The target is UPF0122 protein DCF49_09685 from Lachnospiraceae, possibly a single domain of it: MEKIVEQGLLYDFYGSLLTRHQQEIYEKVVYENLSLNEIAENEGISKQAVHDLVKRCTAIMRSYEEKLGMIRRFSRIRESAARLKKLASLDAVPDRMAQRLTEIAEEICADLES

The starting binder is an antibody Fv: VH: EVQLVQSGAEVKKPGASVKVSCKASGYTFTSRHMHWVRQAPGQGLEWIGGIRPSRGRAFYRRKFQGRVTMTADTSTSTVYMELSSLRSEDTAVYYCARLLGIGLRAFDYWGQGTLVTVSS VL: DVQVTQSPSSLSASVGDRVTITCRSSQSLKDFYGFTPLSWYLHKPGKAPQLLIYEASNRASGVPDRFSGSGSGTDFTLTISSLQPEDFATYYCQQLVGGLATFGQGTKVEIK

Binder residues are marked HC (heavy chain) or LC (light chain), and unmarked residues belong to the target. Numbering runs sequentially along each chain and follows no antibody scheme.

The site is mostly helical, with nonpolar side chains set among acidic ones. In the starting design, CDR-L1 lies against V5, L9, F13 and I71, CDR-H3 reaches D12, F74 and R78, and CDR-H2 meets Q23, E27 and Y31. All structures and outcomes here are a model's predictions, and real binding may differ. Each trial is compared with the reference, the best design up to that point.

Trial 1 makes the edit LC V97I, and predicted binding is essentially unchanged. In CDR-L3, valine and isoleucine both rest against I4 and V5, so the extra carbon finds no new partner. The starting design remains the reference.

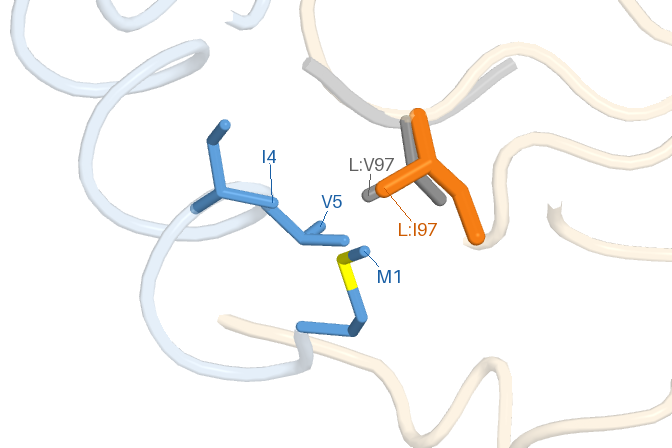
LC V97I is shown with the old side chain in gray, the new one in orange, and target residues M1, I4 and V5 in blue. The close-ups each come from a single predicted structure, whose polar contacts are dashed; a bond that most other predictions lack is treated as absent in the text.

Trial 2 combines HC G101R + LC K30V + LC S61D, and computed binding goes down. The CDR-H3 arginine reaches A110 and E113, but neighboring HC I102 loses F13 and F74. The CDR-L1 valine gives up lysine's salt bridge to E2, and the CDR-L2 aspartate brings a negative charge near E106. Any of these could contribute, and the set is dropped.

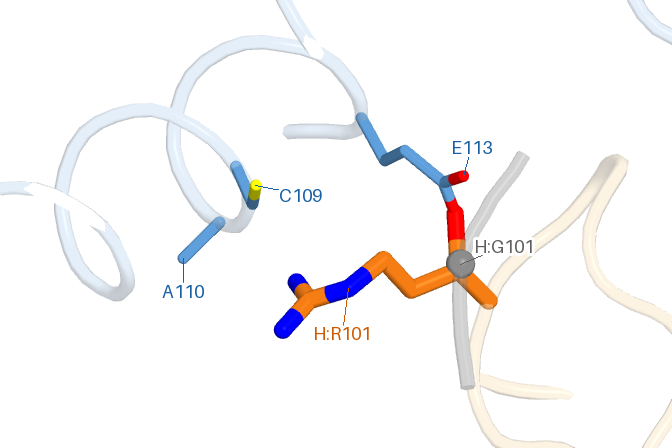
HC G101R is shown with target residues C109, A110 and E113.

In trial 3, LC N58R is predicted to boost binding. The CDR-L2 asparagine only grazes A82, whereas arginine lies against R78. Elsewhere, HC R32 gains a hydrogen bond to the E113 backbone and LC Y54 meets the same residue, although a few other contacts lapse. Arginines can stack despite their like charges, which may help here. This design becomes the reference.

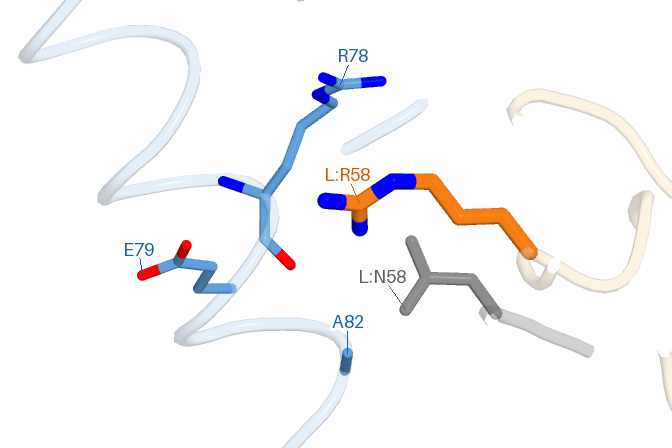
LC N58R appears beside target residues R78, E79 and A82.

Trial 4, HC R105E + LC Y54L + LC L100Y, gives a large predicted loss. In the reference, HC R105 of CDR-H3 forms a salt bridge with D12, framework residue LC Y54 hydrogen-bonds to E113, and LC L100 of CDR-L3 brushes N33. The model cannot place the edited binder reliably, so its contacts are unknown. An acid facing D12 is a plausible cause, but this trial cannot separate the edits, and none is kept.

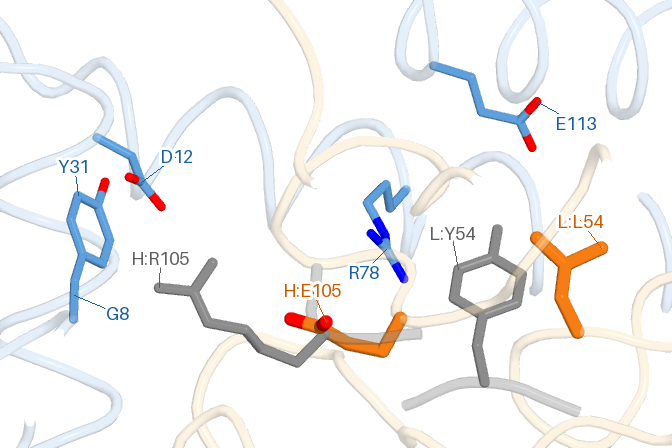
The positions of HC R105E and LC Y54L are shown with target residues including D12, R78 and E113.

Trial 5 introduces LC D31L + LC F32V + LC L96I, and predicted binding is improved. In CDR-L1, LC F32 hardly reaches E6, yet the smaller valine settles against E2, V5, E6 and L9. LC L31 gives up the aspartate's contact with V5, and LC position 96 in CDR-L3 has no lasting target contact before or after. A closer fit of CDR-L1 to the helix may explain the gain, but the credit belongs to the set, which enters the reference whole.

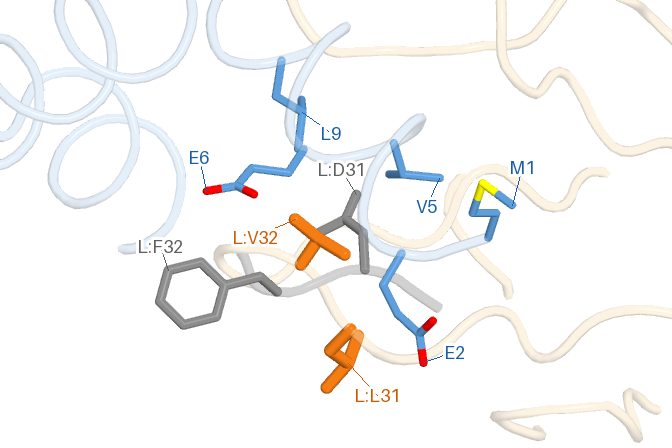
LC F32V and LC D31L are drawn with target residues M1, E2, V5, E6 and L9.

With LC F35W in trial 6, computed binding goes down sharply. The CDR-L1 phenylalanine sits among L9, I71, F74 and R78. Tryptophan trades R78 for F13 and S75 and hydrogen-bonds to the I71 backbone, but the HC G103 backbone loses its bond to D12 and LC K30 leaves E2. The larger ring may fit locally at the expense of the wider interface. Phenylalanine stays.

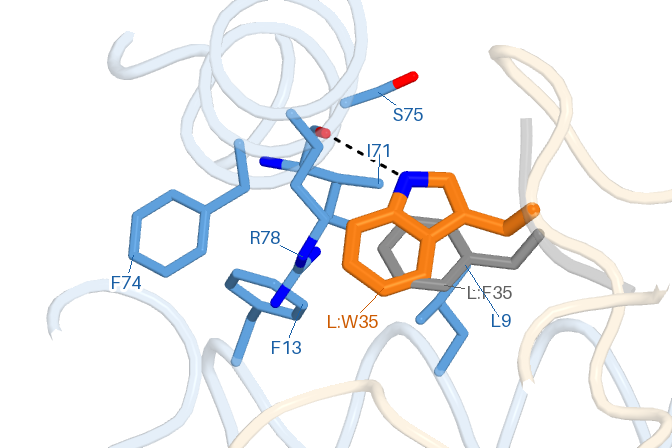
LC F35W is shown among target residues L9, F13, I71, F74, S75 and R78.

Trial 7 tests HC L104D + HC R105Y + LC G34Q, and the design is far less likely to bind, by the model. HC L104 had rested on E113; aspartate pairs with R78 but also puts its charge beside that glutamate. Tyrosine replaces the salt bridge to D12 with a hydrogen bond, and the CDR-L1 glutamine finds no stable partner. The whole binder shifts, and HC H33 loses Y31. The cause is not isolated, and the reference stands.

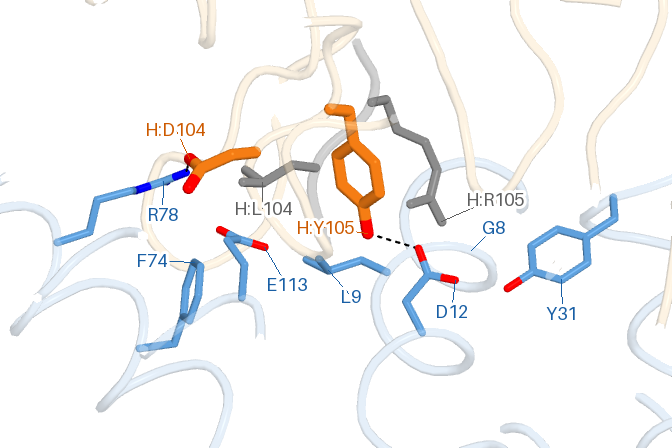
HC L104D and HC R105Y appear with target residues including L9, D12, R78 and E113.

Trial 8, LC Y54R, is predicted to diminish binding. This framework tyrosine only skims E113 in the current reference. Arginine forms a salt bridge there but also approaches R78, and LC V97 loses V5. With LC R58 already nearby, further positive charge may cost more than the bridge returns. The edit is discarded.

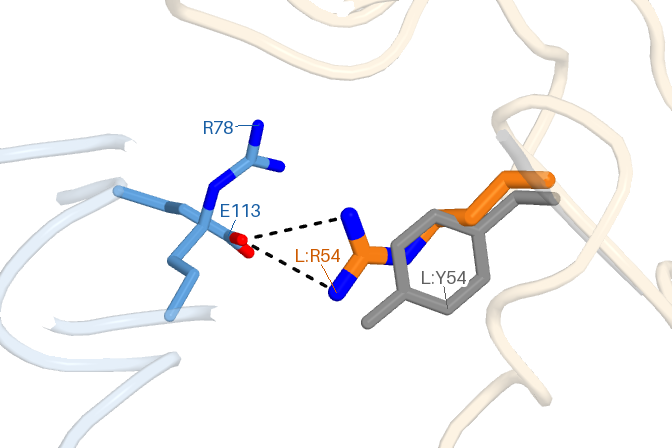
LC Y54R is drawn with target residues R78 and E113.

In trial 9, LC G98E brings a large predicted loss. The CDR-L3 glycine lightly touches I4 and the stretch from V29 to N33, whereas glutamate contacts only I4. Farther away, HC R32 loses its bond to the E113 backbone. The loop probably needs glycine's small size or backbone freedom, and an acid may also be unwelcome near E32. Glycine is retained.

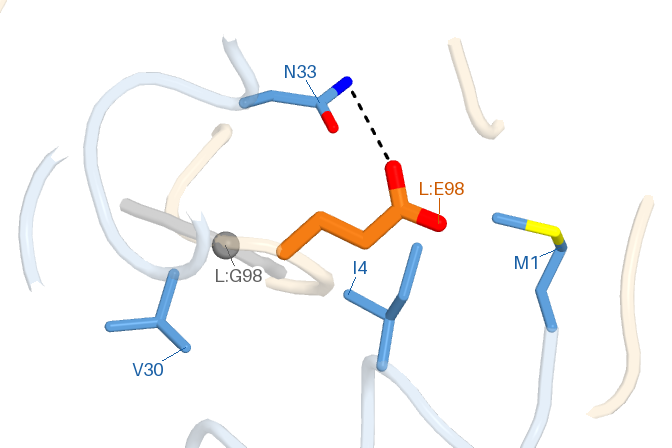
LC G98E is shown with target residues M1, I4, V30 and N33.

Trial 10 joins HC F59Y + HC G103D + LC E55Y, and predicted binding is greatly reduced. HC G103 had bonded to D12 through its backbone; aspartate instead pairs with R78, close to the like charge of E113. The ring at HC position 59 moves from E32 to Y31, and LC position 55 exchanges a faint contact with R78 for one with S75. As in trial 7, an acid in CDR-H3 accompanies a shifted binder, though neither trial tests it alone. None of these edits is carried forward.

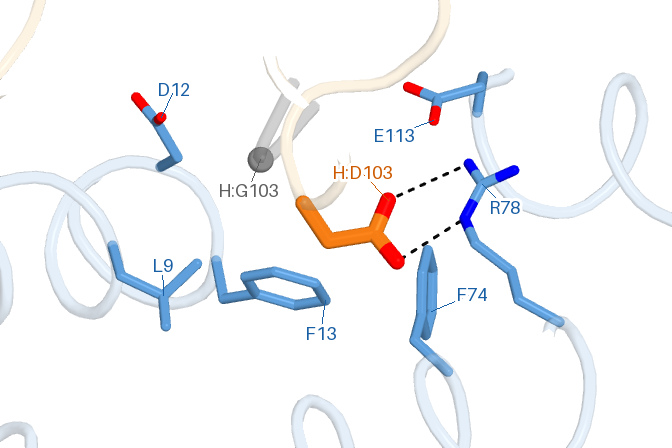
HC G103D appears with target residues including D12, R78 and E113.

Trial 11 takes HC R105Y alone, and computed binding goes down steeply. Tyrosine touches L9 and hydrogen-bonds to D12, but both the salt bridge and the HC G103 backbone bond to D12 disappear. A neutral donor seems a poor substitute for a positive charge here, and this edit could account for much of the loss in trial 7. Arginine stays.

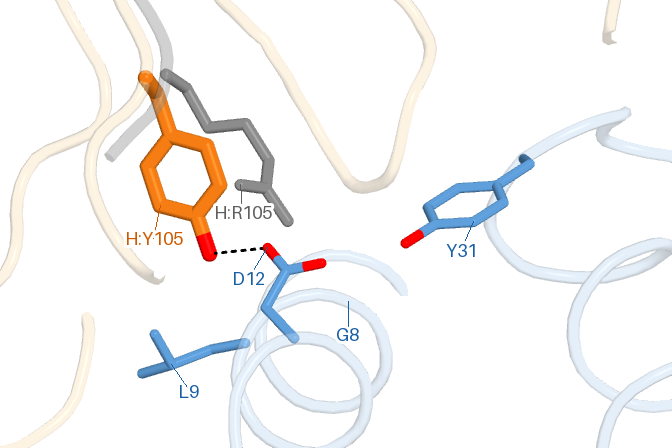
HC R105Y is drawn with target residues G8, L9, D12 and Y31.

After LC G34H in trial 12, predicted binding is about the same. Glycine lies at the fringe of S75 and R78, and histidine makes fuller contact with S75. This CDR-L1 position apparently has room for a side chain but gains little from this one, so the reference is unchanged.

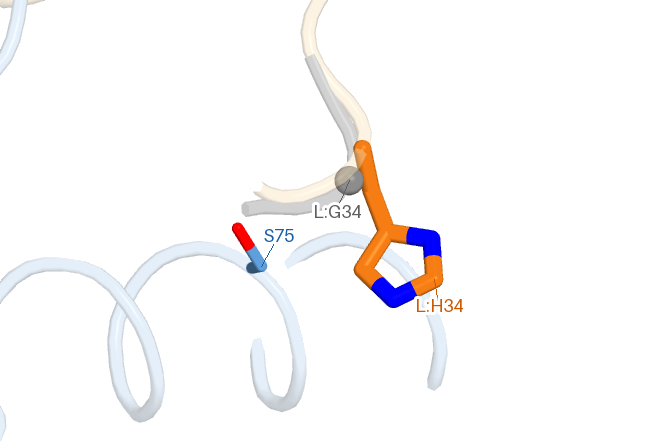
LC G34H is shown beside target residue S75.

Trial 13, LC L100H, makes the design more likely to bind, by the model. Both side chains lie against N33, in a target loop. With histidine, the backbones of LC V97 and LC G99 also hydrogen-bond to N33, while LC V97 releases V5. The more polar residue may help CDR-L3 settle around the asparagine. The edit joins the reference.

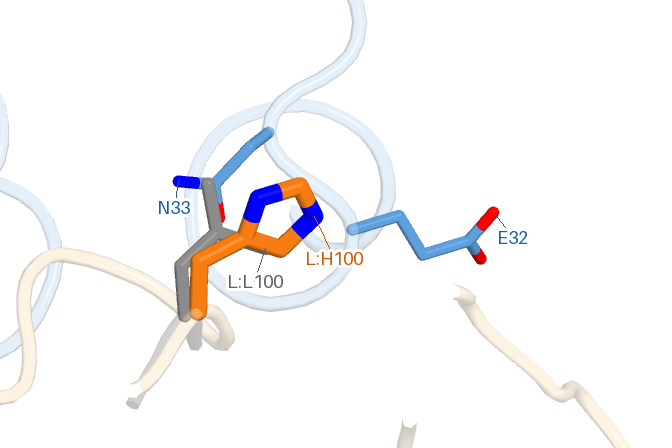
LC L100H appears with target residues E32 and N33.

In trial 14, HC F59R gives a predicted loss. The CDR-H2 phenylalanine rests on E32; arginine keeps that contact, adds Y31 and bonds to its backbone. However, the bonds from LC V97 and LC G99 to N33 vanish. The two binder loops hold adjacent target residues, so a change in one plausibly disturbs the other. The edit is not kept.

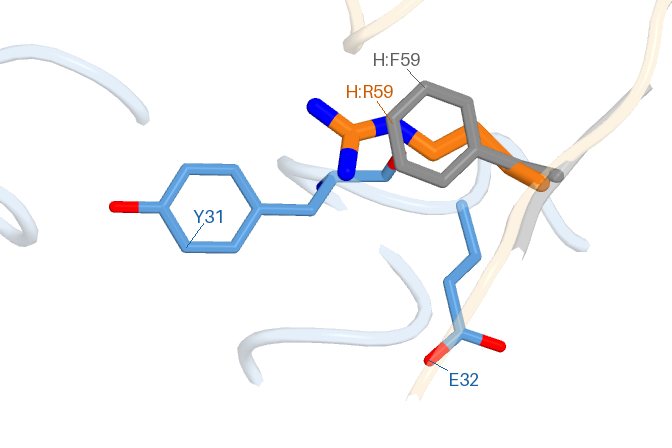
HC F59R is drawn with target residues Y31 and E32.

Trial 15 makes the edit LC K30Y, and computed binding holds roughly level. Tyrosine lies against E2 as lysine does, while LC Y33 loses L9. The lysine has no salt bridge in this reference, which may be why its charge is dispensable. The reference keeps lysine.

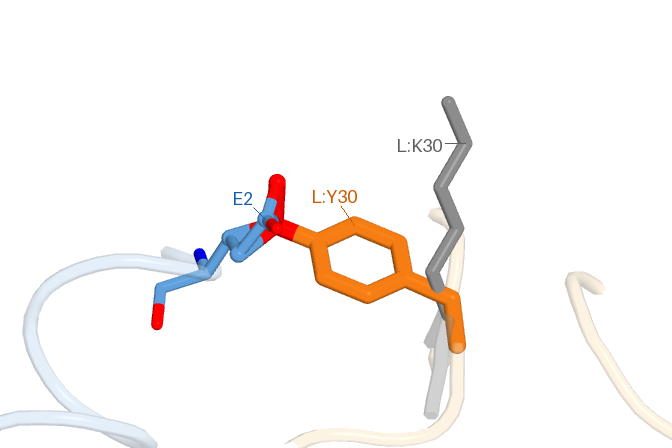
LC K30Y is shown beside target residue E2.

Trial 16, HC L104Y + LC Y33D + LC R58K, is predicted to diminish binding greatly. The new CDR-H3 tyrosine adds contacts with F74 and R78, and the lysine gains a salt bridge to E79. In CDR-L1, aspartate keeps the backbone bond to S75 but loses the ring's packing against L9, E65 and I71. That lost packing is a likely cause, although the edits are not tested separately. The set is rejected.

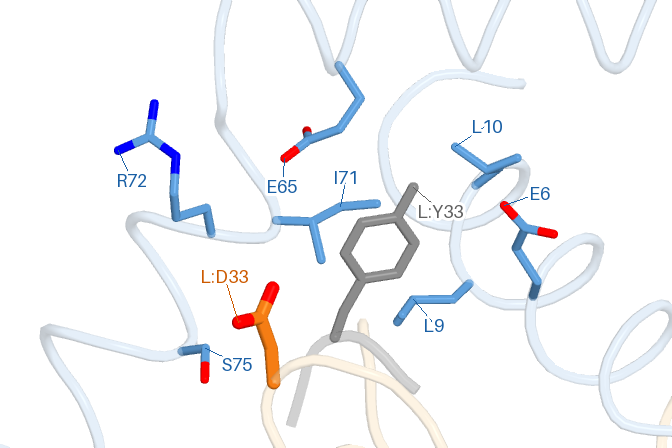
LC Y33D appears with target residues including L9, E65, I71 and S75.

Trial 17 takes HC R105E alone, and predicted binding is severely reduced. As in trial 4, the model finds no dependable placement for the binder. Glutamate cannot replace arginine's salt bridge and would be expected to repel D12. Together with the tyrosine result, this suggests a need for positive charge, and arginine is retained.

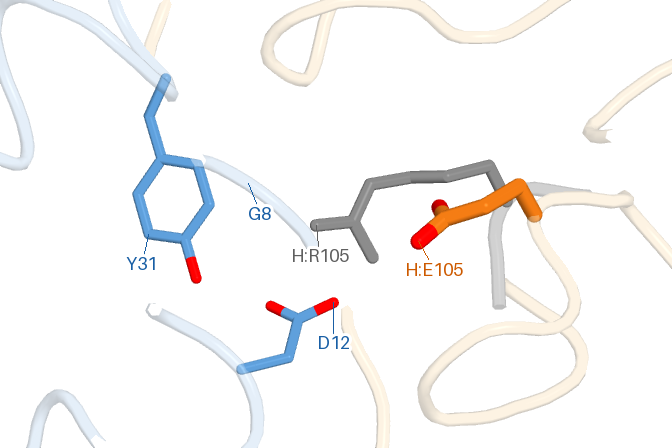
The position of HC R105E is shown with target residues G8, D12 and Y31.

The best design is the reference from trial 13, carrying LC D31L + LC F32V + LC N58R + LC L96I + LC L100H. Its predicted binding is greatly improved over the start, and the model is confident of its interface.

Its sequence is: VH: EVQLVQSGAEVKKPGASVKVSCKASGYTFTSRHMHWVRQAPGQGLEWIGGIRPSRGRAFYRRKFQGRVTMTADTSTSTVYMELSSLRSEDTAVYYCARLLGIGLRAFDYWGQGTLVTVSS VL: DVQVTQSPSSLSASVGDRVTITCRSSQSLKLVYGFTPLSWYLHKPGKAPQLLIYEASRRASGVPDRFSGSGSGTDFTLTISSLQPEDFATYYCQQIVGGHATFGQGTKVEIK

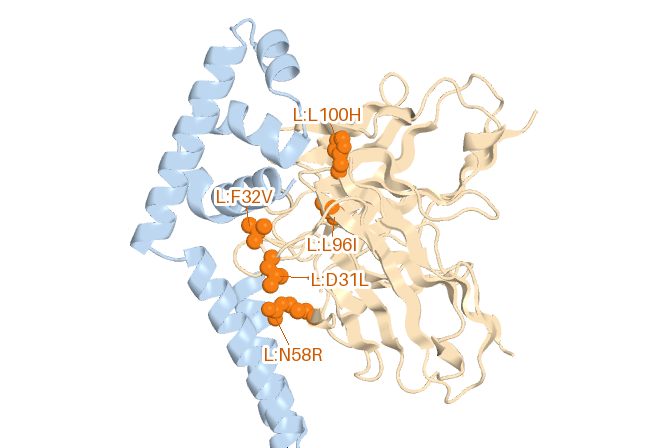
The final complex is shown with the target in pale blue, the binder in pale orange, and side chains that differ from the start as orange spheres.

Against this target, the predictions favor a positive charge facing D12, supplied by HC R105 and supported by the backbone of HC G103. They favor nonpolar cover for V5, L9, F13, I71 and F74, shared among a compact LC V32, the rings of LC Y33 and LC F35, and HC I102. Around N33 they prefer glycine at LC 98 and histidine at LC 100, and beside R78 they prefer arginine to asparagine at LC 58. HC R52, HC R55 and HC R57 pair with the acidic patch of E27 and E32, though no trial tests them. LC positions 30, 34 and 97 each tolerate a substitution without predicted gain.

The predictions disfavor tyrosine or glutamate at HC 105, tryptophan at LC 35, glutamate at LC 98, and arginine at LC 54 or HC 59. Acids at HC 103, HC 104 and LC 33 are suspect too, on the weaker evidence of combined edits. A new salt bridge or hydrogen bond often accompanies a predicted loss here, so each added contact should be weighed against those that disappear elsewhere.